The target is RimI, a bacterial enzyme that acetylates ribosomal protein S18. The starting design is an 84-residue minibinder that settles into no dependable position on it. Every structure and binding outcome described here is computed, not measured.

Target sequence: MEIDVRRFREEDLPAVHRLILRALREVNARDYPPARIEEMAAGLGPDTLRERARQGHSYVACLGGQPVGCGTVAPYWGSVRESILLTVFISPEAQGRGVGRAIVRALEGDGYFLRAQRVEVPASLTAWPFYQKMGYRFKGGAMQVDEGGCVRMEKFPPQGRGERE

Starting binder sequence: MVDLSKYRLLEEVKDNAYPLGDKVAEKIQELLRKYGLETDKEELERQILEQIDPEIFLELGDFLVVIKQIWGYVKIEVRERKKQ

In silico complex, binder last:
């Protein structure tokens, strides 16, 4: 079945929120204590997801018309030079099927990604090896877990608008 | 480097609706007004953009504001310099 990645729409919100909660509780739970998982889940409620889609560009990956993954790219702290990938999740049943790669490729084609000199991702302990395979490097040169329980990784998009300075 | 031991925590808020962007400065102004400090929004924005980091430290007279981007939300700590 073909993976279809498109822009998030308001009607996707319930399905996307549900897949995020399931991914946290069924996939990320292998790498985090339950209290941390529930803190993360509480921080990704519907209002947060809606605001992220407003401040940045959110995408949904679908299999057979059903949302099975999501991701967002946005300005980092409002910067025009640095961007951040946020809220990248794949439902448990869609793991290992190329959905994550399809989402990240869509994010990397987005204007917020392409304009940036540096793109950061707060990768979960679960996900950082995937980002490494996608060409992201550890921020600061070495694997380090931050206070929030994430491995900060980064990628430097080419400044390739075809313009020469 | 900011020494947190010199500042006592006054207030901590989690703000799921404003994880990124220019709204953080407005929220900081609102919080600091409770403690009698008026702030310059443009200066707050400038300091935030100069640091571009998961943790941002704003030294504002006797106050320290710490902004932390944590997975689904922004945590904002308002701290006050100890009398030493």
């Amino acid at each position: 079945m073909e993976i279809d990645v498109r822009r998030f729409r308001e009607e996707d919100l319930p399905a996307v929120h549900r897949l995020i909660l399931r991914a946290l509780r069924e996939v990320n739970a292998r790498d985090y204590p339950p209290a941390r998982i529930e803190e993360m889940a509480a921080g990704l409620g519907p209002d947060t997801l809606r605001e992220r889609a407003r401040q940045g560009h959110s995408y949904v990956a679908c299999l057979g018309g059903q949302p099975v993954g999501c991701g967002t790219v946005a300005p980092y702290w409002g910067s025009v030079r640095e961007s951040i990938l946020l809220t990248v999740f794949i439902s448990p049943e869609a793991q290992g099927r190329g959905v994550g790669r399809a989402i990240v490729r869509a994010l990397e084609g987005d204007g917020y990604f392409l304009r940036a000199q540096r793109v950061e991702v707060p990768a979960s302990l679960t996900a950082w090896p995937f980002y490494q395979k996608m060409g992201y490097r550890f921020k600061g040169g070495a694997m380090q877990v931050d206070e929030g329980g994430c491995v900060r990784m980064e990628k430097f998009p080419p400044q390739g608008r075809g313009e020469r300075e | 480097m900011v020494d947190l031991s010199k500042y006592r925590l006054l207030e901590e808020v989690k703000d799921n609706a404003y994880p990124l962007g220019d709204k953080v400065a407005e929220k900081i102004q609102e919080l600091l007004r409770k403690y009698g400090l008026e702030t310059d929004k443009e200066e707050l924005e400038r300091q935030i953009l100069e640091q571009i980091d998961p943790e941002i430290f704003l030294e504002l007279g006797d106050f320290l504001v710490v902004i932390k981007q944590i997975w689904g939300y922004v945590k904002i700590e308002v701290r006050e310099r100890k009398k030493q």

All replacements are in the binder, and the residues they touch belong to the target.

## Mutant 1: N16S/G21A

Binder Asn16 lies in a loop and Gly21 in the first helix, and neither has defined contacts in the starting design. With N16S/G21A, predicted affinity is essentially unchanged. Ser16 hydrogen-bonds to target Thr48, and Ala21 pairs backbone to backbone with target Trp77, but these bonds bring no evident gain. The starting sequence remains the working design.

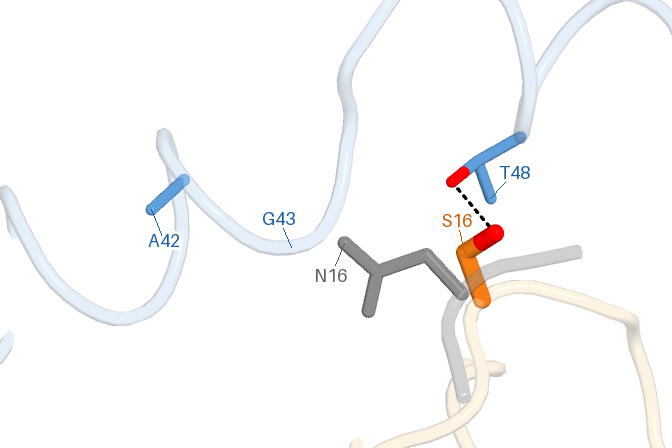
N16S near target Ala42, Gly43 and Thr48, with the old side chain gray, the new one orange and target residues blue. These views use one predicted model apiece and draw its polar contacts as dashes; only those that persist from model to model count as bonds in the text.

## Mutant 2: P19L/D53G

P19L/D53G alters two loop residues, again without established contacts. The modelled interface improves, and this becomes the working design. Leu19 only grazes target Gln55 and Trp77, while the backbone of Gly53 hydrogen-bonds to Tyr76 and Trp77. Removing the aspartate side chain may let its loop approach the target, and removing proline frees a backbone NH, but the two effects cannot be separated.

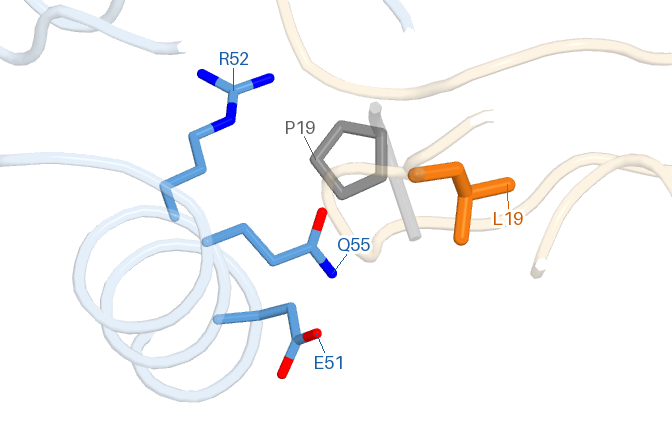
P19L with target Glu51, Arg52 and Gln55.

## Mutant 3: I67L

I67L changes a third-strand isoleucine that packs against target Trp77. The mutant ranks about level and is not kept. Leucine covers the same ring, so either isomer seems to suit it. Binder Leu20 loses a backbone hydrogen bond to Gln55 and binder Leu49 leaves Trp77, at no apparent net cost.

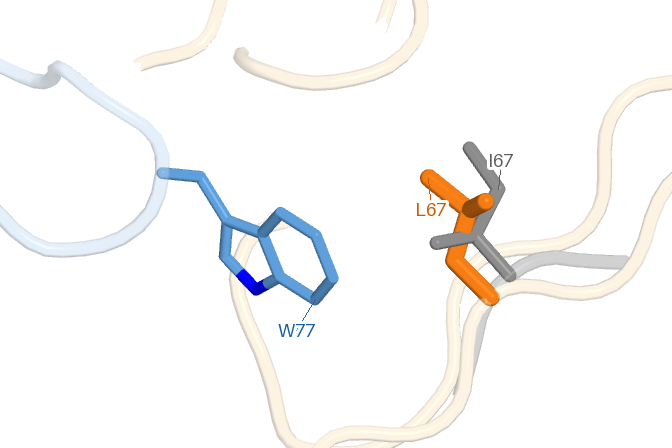
I67L beside target Trp77.

## Mutant 4: I52V

I52V takes one carbon from a loop residue resting on target Tyr76, Trp77 and Glu82. Computed binding goes up, and the replacement joins the working design. Valine keeps all three partners, while binder Leu20 and Leu49 lose the same contacts as in mutant 3. The contacts do not explain the gain, though a smaller side chain may fit more comfortably.

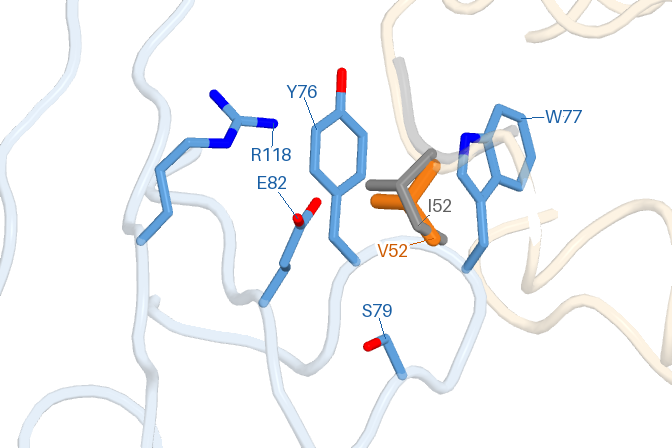
I52V among target Tyr76, Trp77, Ser79, Glu82 and Arg118.

## Mutant 5: G21A/P54S/Q69D

Binder Gly21 pairs with the backbone of target Trp77, and loop residue Pro54 lies against Arg152. Gln69, in the third strand, packs on Trp77 and Ile84 and hydrogen-bonds to Arg152. G21A/P54S/Q69D is expected to be a stronger binder and becomes the working design.

Ala21 keeps the backbone pairing, and Ser54 stays on Arg152 while adding a backbone hydrogen bond to Tyr76. Asp69 forms a salt bridge with Arg152, retains a backbone bond to it, and both packs on and hydrogen-bonds to Tyr76. Elsewhere, binder Leu19 shifts from Gln55 onto Tyr76 and Trp77, binder Trp71 gains Glu39, and binder Asn16 leaves Thr48. Charge pairing and extra hydrogen bonding plausibly help, but no single replacement can be credited.

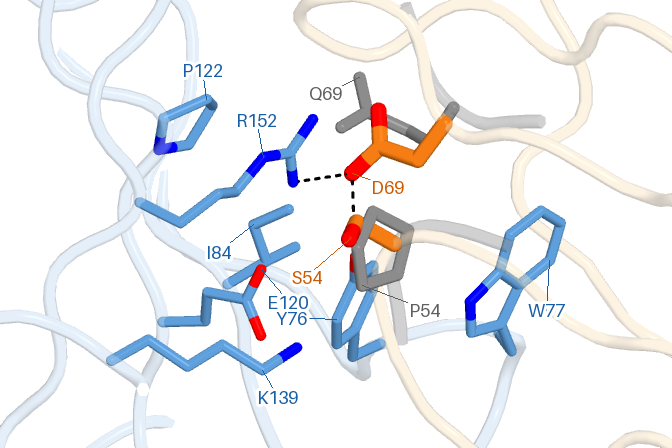
Q69D and P54S with target residues including Tyr76, Trp77, Ile84 and Arg152.

## Mutant 6: Y73F

Y73F removes the hydroxyl from a fourth-strand tyrosine that lies on target Gly43 and hydrogen-bonds to its backbone. Computed binding holds steady, and the working design keeps tyrosine. Phe73 packs on Gly43, Leu44 and Thr48, and binder Trp71 also reaches Leu44. The added packing may offset the lost bond.

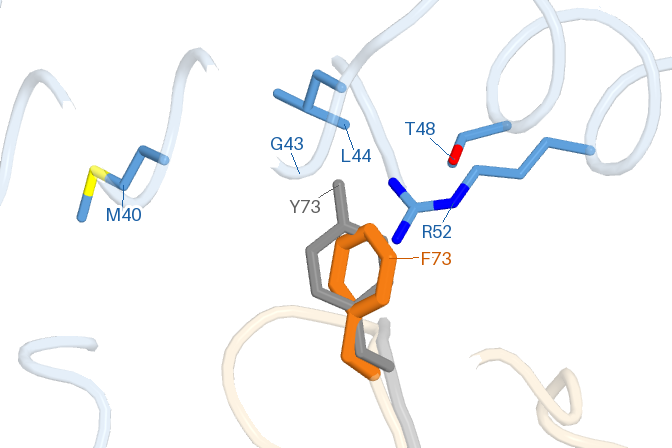
Y73F with target Met40, Gly43, Leu44, Thr48 and Arg52.

## Mutant 7: L20N

L20N puts a polar amide in place of a loop leucine that packs on target Gln55. Predicted affinity hardly moves, so leucine stays. Asn20 merely brushes Gln55 and Trp77, suggesting that the original packing contributes little.

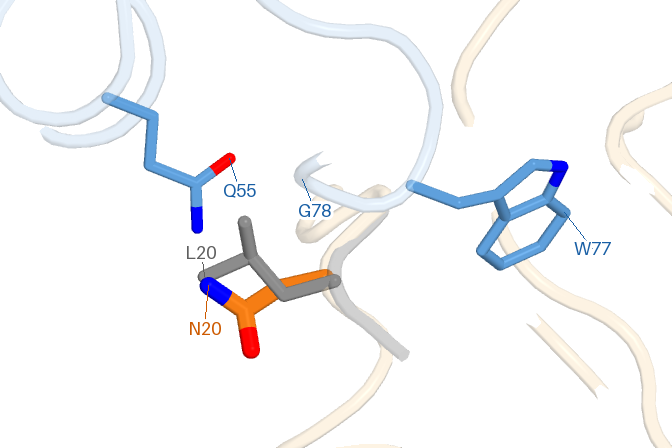
L20N near target Gln55, Trp77 and Gly78.

## Mutant 8: W71A/G72S

In a binder loop, Trp71 spans target Glu39, Met40, Gly148 and Cys150, and the backbone of Gly72 hydrogen-bonds to Arg52. W71A/G72S ranks far worse and is dropped. It has no reliable placement on the target. Alanine cannot cover the indole's broad footprint, and serine may strain the loop, so either could be responsible.

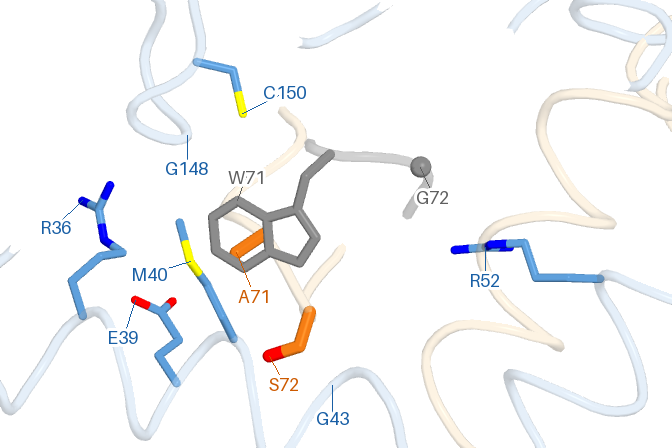
W71A and G72S overlaid on the working design's pose, near target Glu39, Met40, Arg52, Gly148 and Cys150.

## Mutant 9: G53V

G53V adds a branched side chain where the binder backbone hydrogen-bonds to target Tyr76 and Trp77. The modelled interface deteriorates severely, and glycine is retained. This replacement alone is enough to leave the binding position undefined. Valine probably crowds the target or resists a backbone shape that glycine adopts easily.

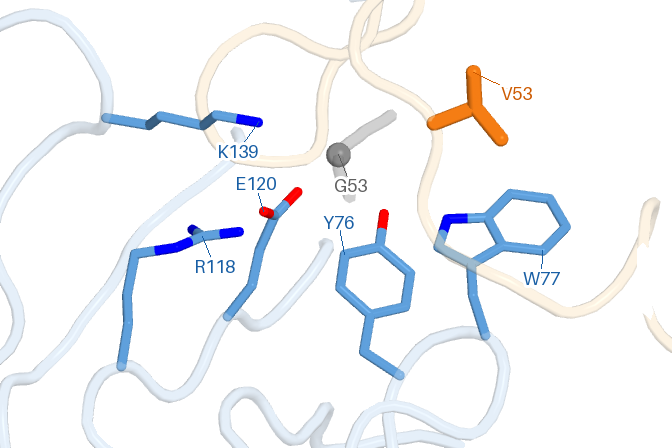
G53V overlaid on the working design's pose, near target Tyr76, Trp77, Arg118 and Glu120.

## Mutant 10: L19I

L19I alters the loop leucine that packs on target Tyr76 and Trp77 and pairs with the Trp77 backbone. Predicted affinity falls, so leucine stays. Ile19 still touches both rings but loses the backbone hydrogen bond. Branching closer to the main chain may push that bond out of alignment.

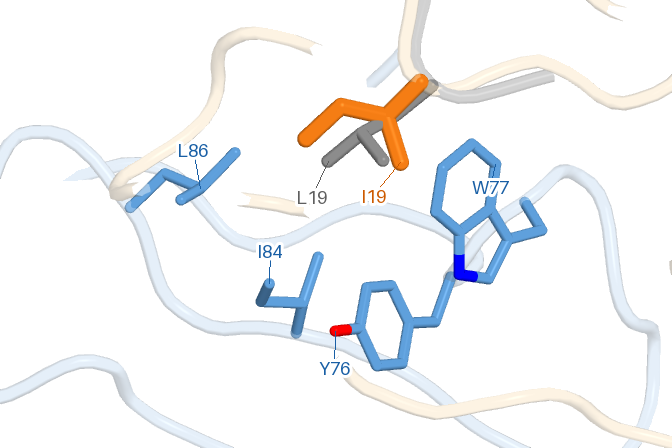
L19I with target Tyr76, Trp77, Ile84 and Leu86.

## Mutant 11: W71A/G72S/Y73F

W71A/G72S/Y73F changes three consecutive residues: the tryptophan over target Met40 and its neighbours, the glycine bonded to Arg52, and the tyrosine on Gly43. Computed binding goes down sharply, and the mutant is set aside. No dependable pose emerges. As in mutant 8, the first two replacements are the likely cause, and phenylalanine does not make up for them.

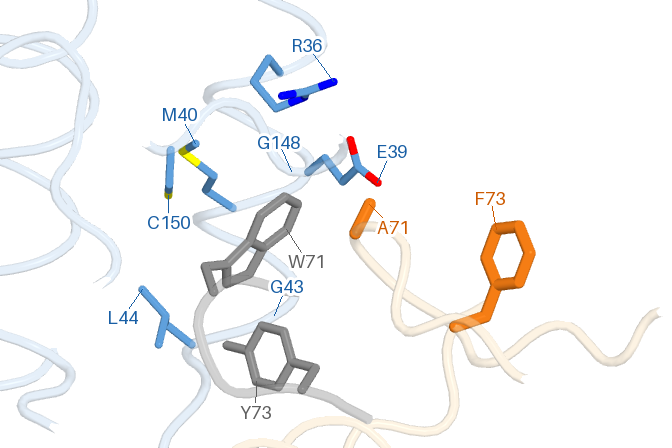
W71A and Y73F overlaid on the working design's pose, near target Glu39, Met40, Gly43 and Cys150.

## Mutant 12: G53Y/D69W/Y73T

Binder Gly53 bonds to target Tyr76 and Trp77, Asp69 engages Tyr76 and Arg152, and Tyr73 rests on Gly43. G53Y/D69W/Y73T is expected to be a much weaker binder and is not adopted. Its placement is uncertain. Bulk at 53 could suffice, given mutant 9, but the mutant also gives up the charge at 69 and the ring at 73.

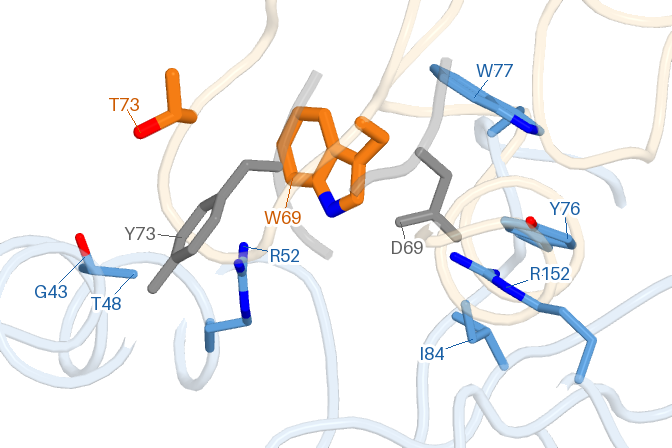
D69W and Y73T overlaid on the working design's pose, near target Gly43, Tyr76, Trp77 and Arg152.

## Mutant 13: Y18H/W71N

Y18H/W71N replaces a loop tyrosine that skims target Glu51 and Gln55, along with the tryptophan covering Glu39, Met40, Gly148 and Cys150. It ranks far worse and is discarded, with no settled position on the target. Since Tyr18 touches so little, suspicion falls on trading the large indole for a small amide, although that replacement is not tested alone.

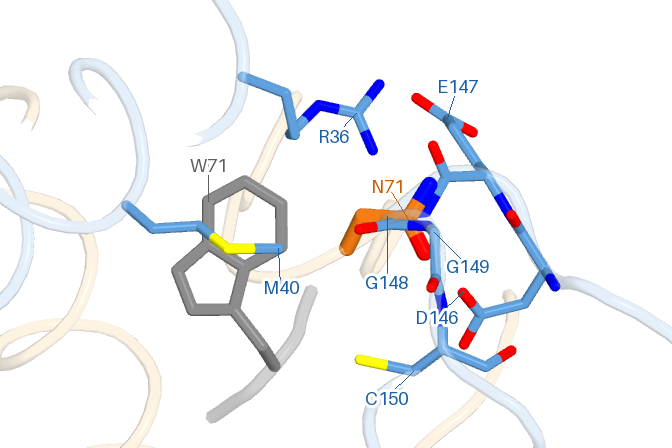
W71N overlaid on the working design's pose, near target Arg36, Met40, Gly148 and Cys150.

## Mutant 14: L19E/A21P/D69E

Binder Leu19 and Ala21 both pair with the backbone of target Trp77, Leu19 also packs on Tyr76 and Trp77, and Asp69 bridges to Arg152. With L19E/A21P/D69E, predicted affinity falls steeply, and the working design stands.

Both backbone pairings disappear: Glu19 scarcely reaches Trp77, and Pro21, which has no NH to donate, only packs against it. Glu69 keeps the salt bridge but comes near the like-charged target Glu120. Binder Leu49 also leaves Ser79. Together these changes seem to outweigh new hydrogen bonds from binder Asn16 to Thr48 and binder Tyr18 to Trp77.

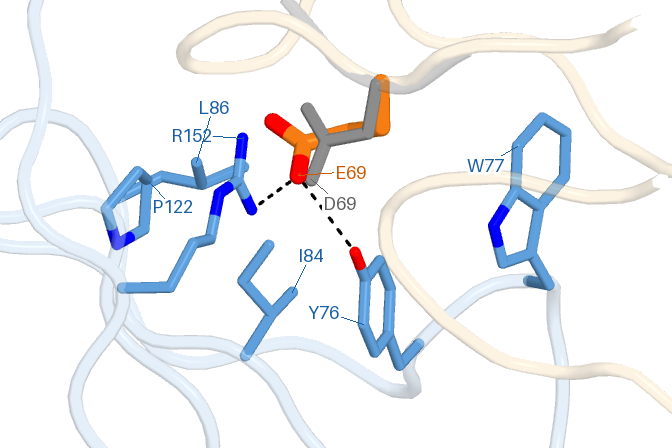
D69E with target residues including Tyr76, Trp77, Ile84 and Arg152.

## Mutant 15: I48K/I56F/I67T

I48K/I56F/I67T replaces three isoleucines, in the second helix and the second and third strands, that all pack on target Trp77. The modelled interface deteriorates greatly, and none of the replacements is kept. Lys48 still touches the ring, but Phe56 and Thr67 make no consistent target contact, and binder Val52 loses Trp77 too. The replacements probably dismantle a hydrophobic pocket around the indole.

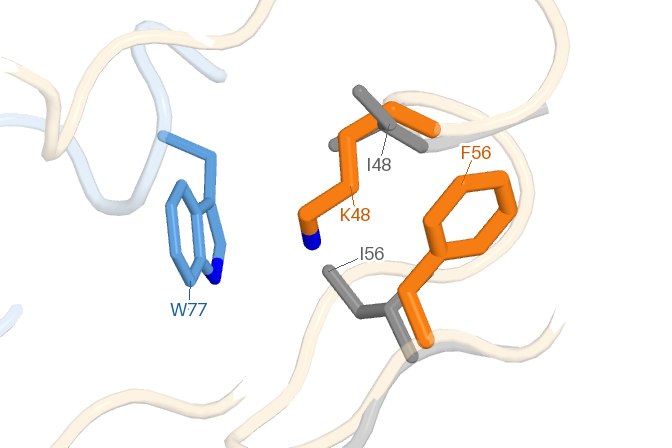
I48K and I56F around target Trp77.

## Mutant 16: V52I

V52I restores the original residue where valine packs on target Tyr76, Trp77 and Glu82. Computed binding goes down a long way, so valine stays. Ile52 touches only Tyr76. Binder Ser54 loses its bond to Tyr76 and its packing on Arg152, and binder Asp69 no longer packs on Tyr76. The extra carbon seems to displace the loop, in line with the preference seen in mutant 4.

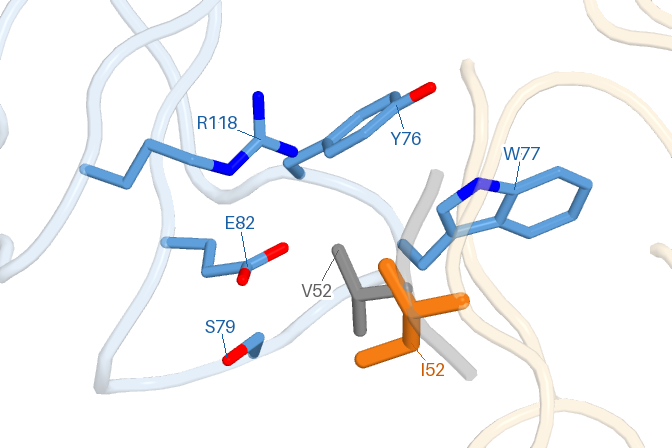
V52I among target Tyr76, Trp77, Ser79, Glu82 and Arg118.

## Mutant 17: G53S/Y73F

G53S/Y73F changes the glycine bonded to target Tyr76 and Trp77 and the tyrosine bonded to Gly43. The mutant ranks far worse and is not carried forward. It finds no trustworthy pose. Because Y73F alone is neutral, serine is the likely cause, suggesting that even a small side chain is unwelcome at 53.

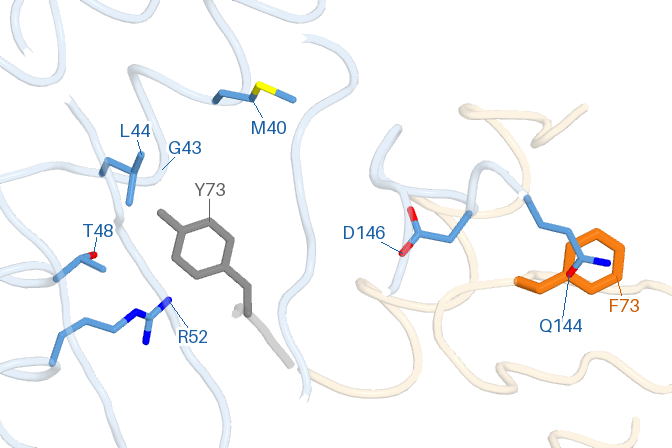
Y73F overlaid on the working design's pose, near target Met40, Gly43, Leu44 and Thr48.

## What this target wants from a binder

The best design is mutant 5, which carries P19L/G21A/I52V/D53G/P54S/Q69D. It ranks far better than the start, and its interface is predicted with confidence.

Final binder sequence: MVDLSKYRLLEEVKDNAYLLADKVAEKIQELLRKYGLETDKEELERQILEQVGSEIFLELGDFLVVIKDIWGYVKIEVRERKKQ

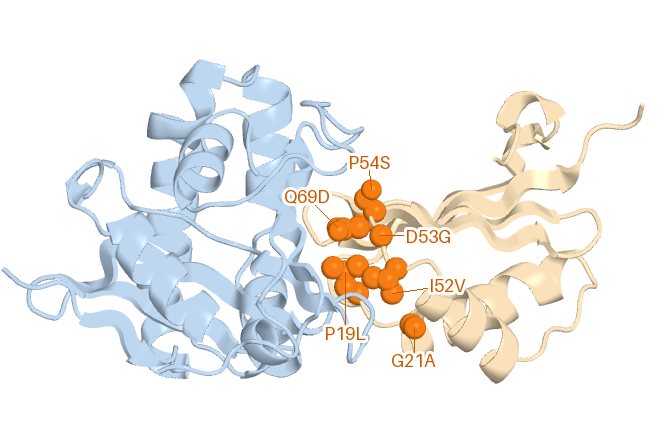
The final complex, with the target pale blue, the binder pale orange and side chains that differ from the start as orange spheres.

The predictions favor an interface centred on target Tyr76 and Trp77. Binder Leu19, Val24, Ile48, Val52, Ile56, Ile67 and Val74 surround the tryptophan with aliphatic side chains, while the backbone at 19, 21, 53 and 54 supplies hydrogen bonds to this target loop. The clearest preferences are glycine at 53, valine over isoleucine at 52, and leucine over isoleucine at 19.

Evidence from combined replacements also favors a short acid at 69 facing target Arg152, and the Trp71–Gly72 pair against target Glu39, Met40, Arg52, Gly148 and Cys150. Binder Lys68 and Lys75 form salt bridges with target Glu147, though neither is varied. There is some freedom in the binder: leucine or asparagine at 20, isoleucine or leucine at 67, and tyrosine or phenylalanine at 73.

The predictions argue against a side chain at 53, extra bulk at 52, and replacing the Trp71–Gly72 pair. They also disfavor combinations that bring polar residues into the pocket around target Trp77 or break the backbone bonds to it.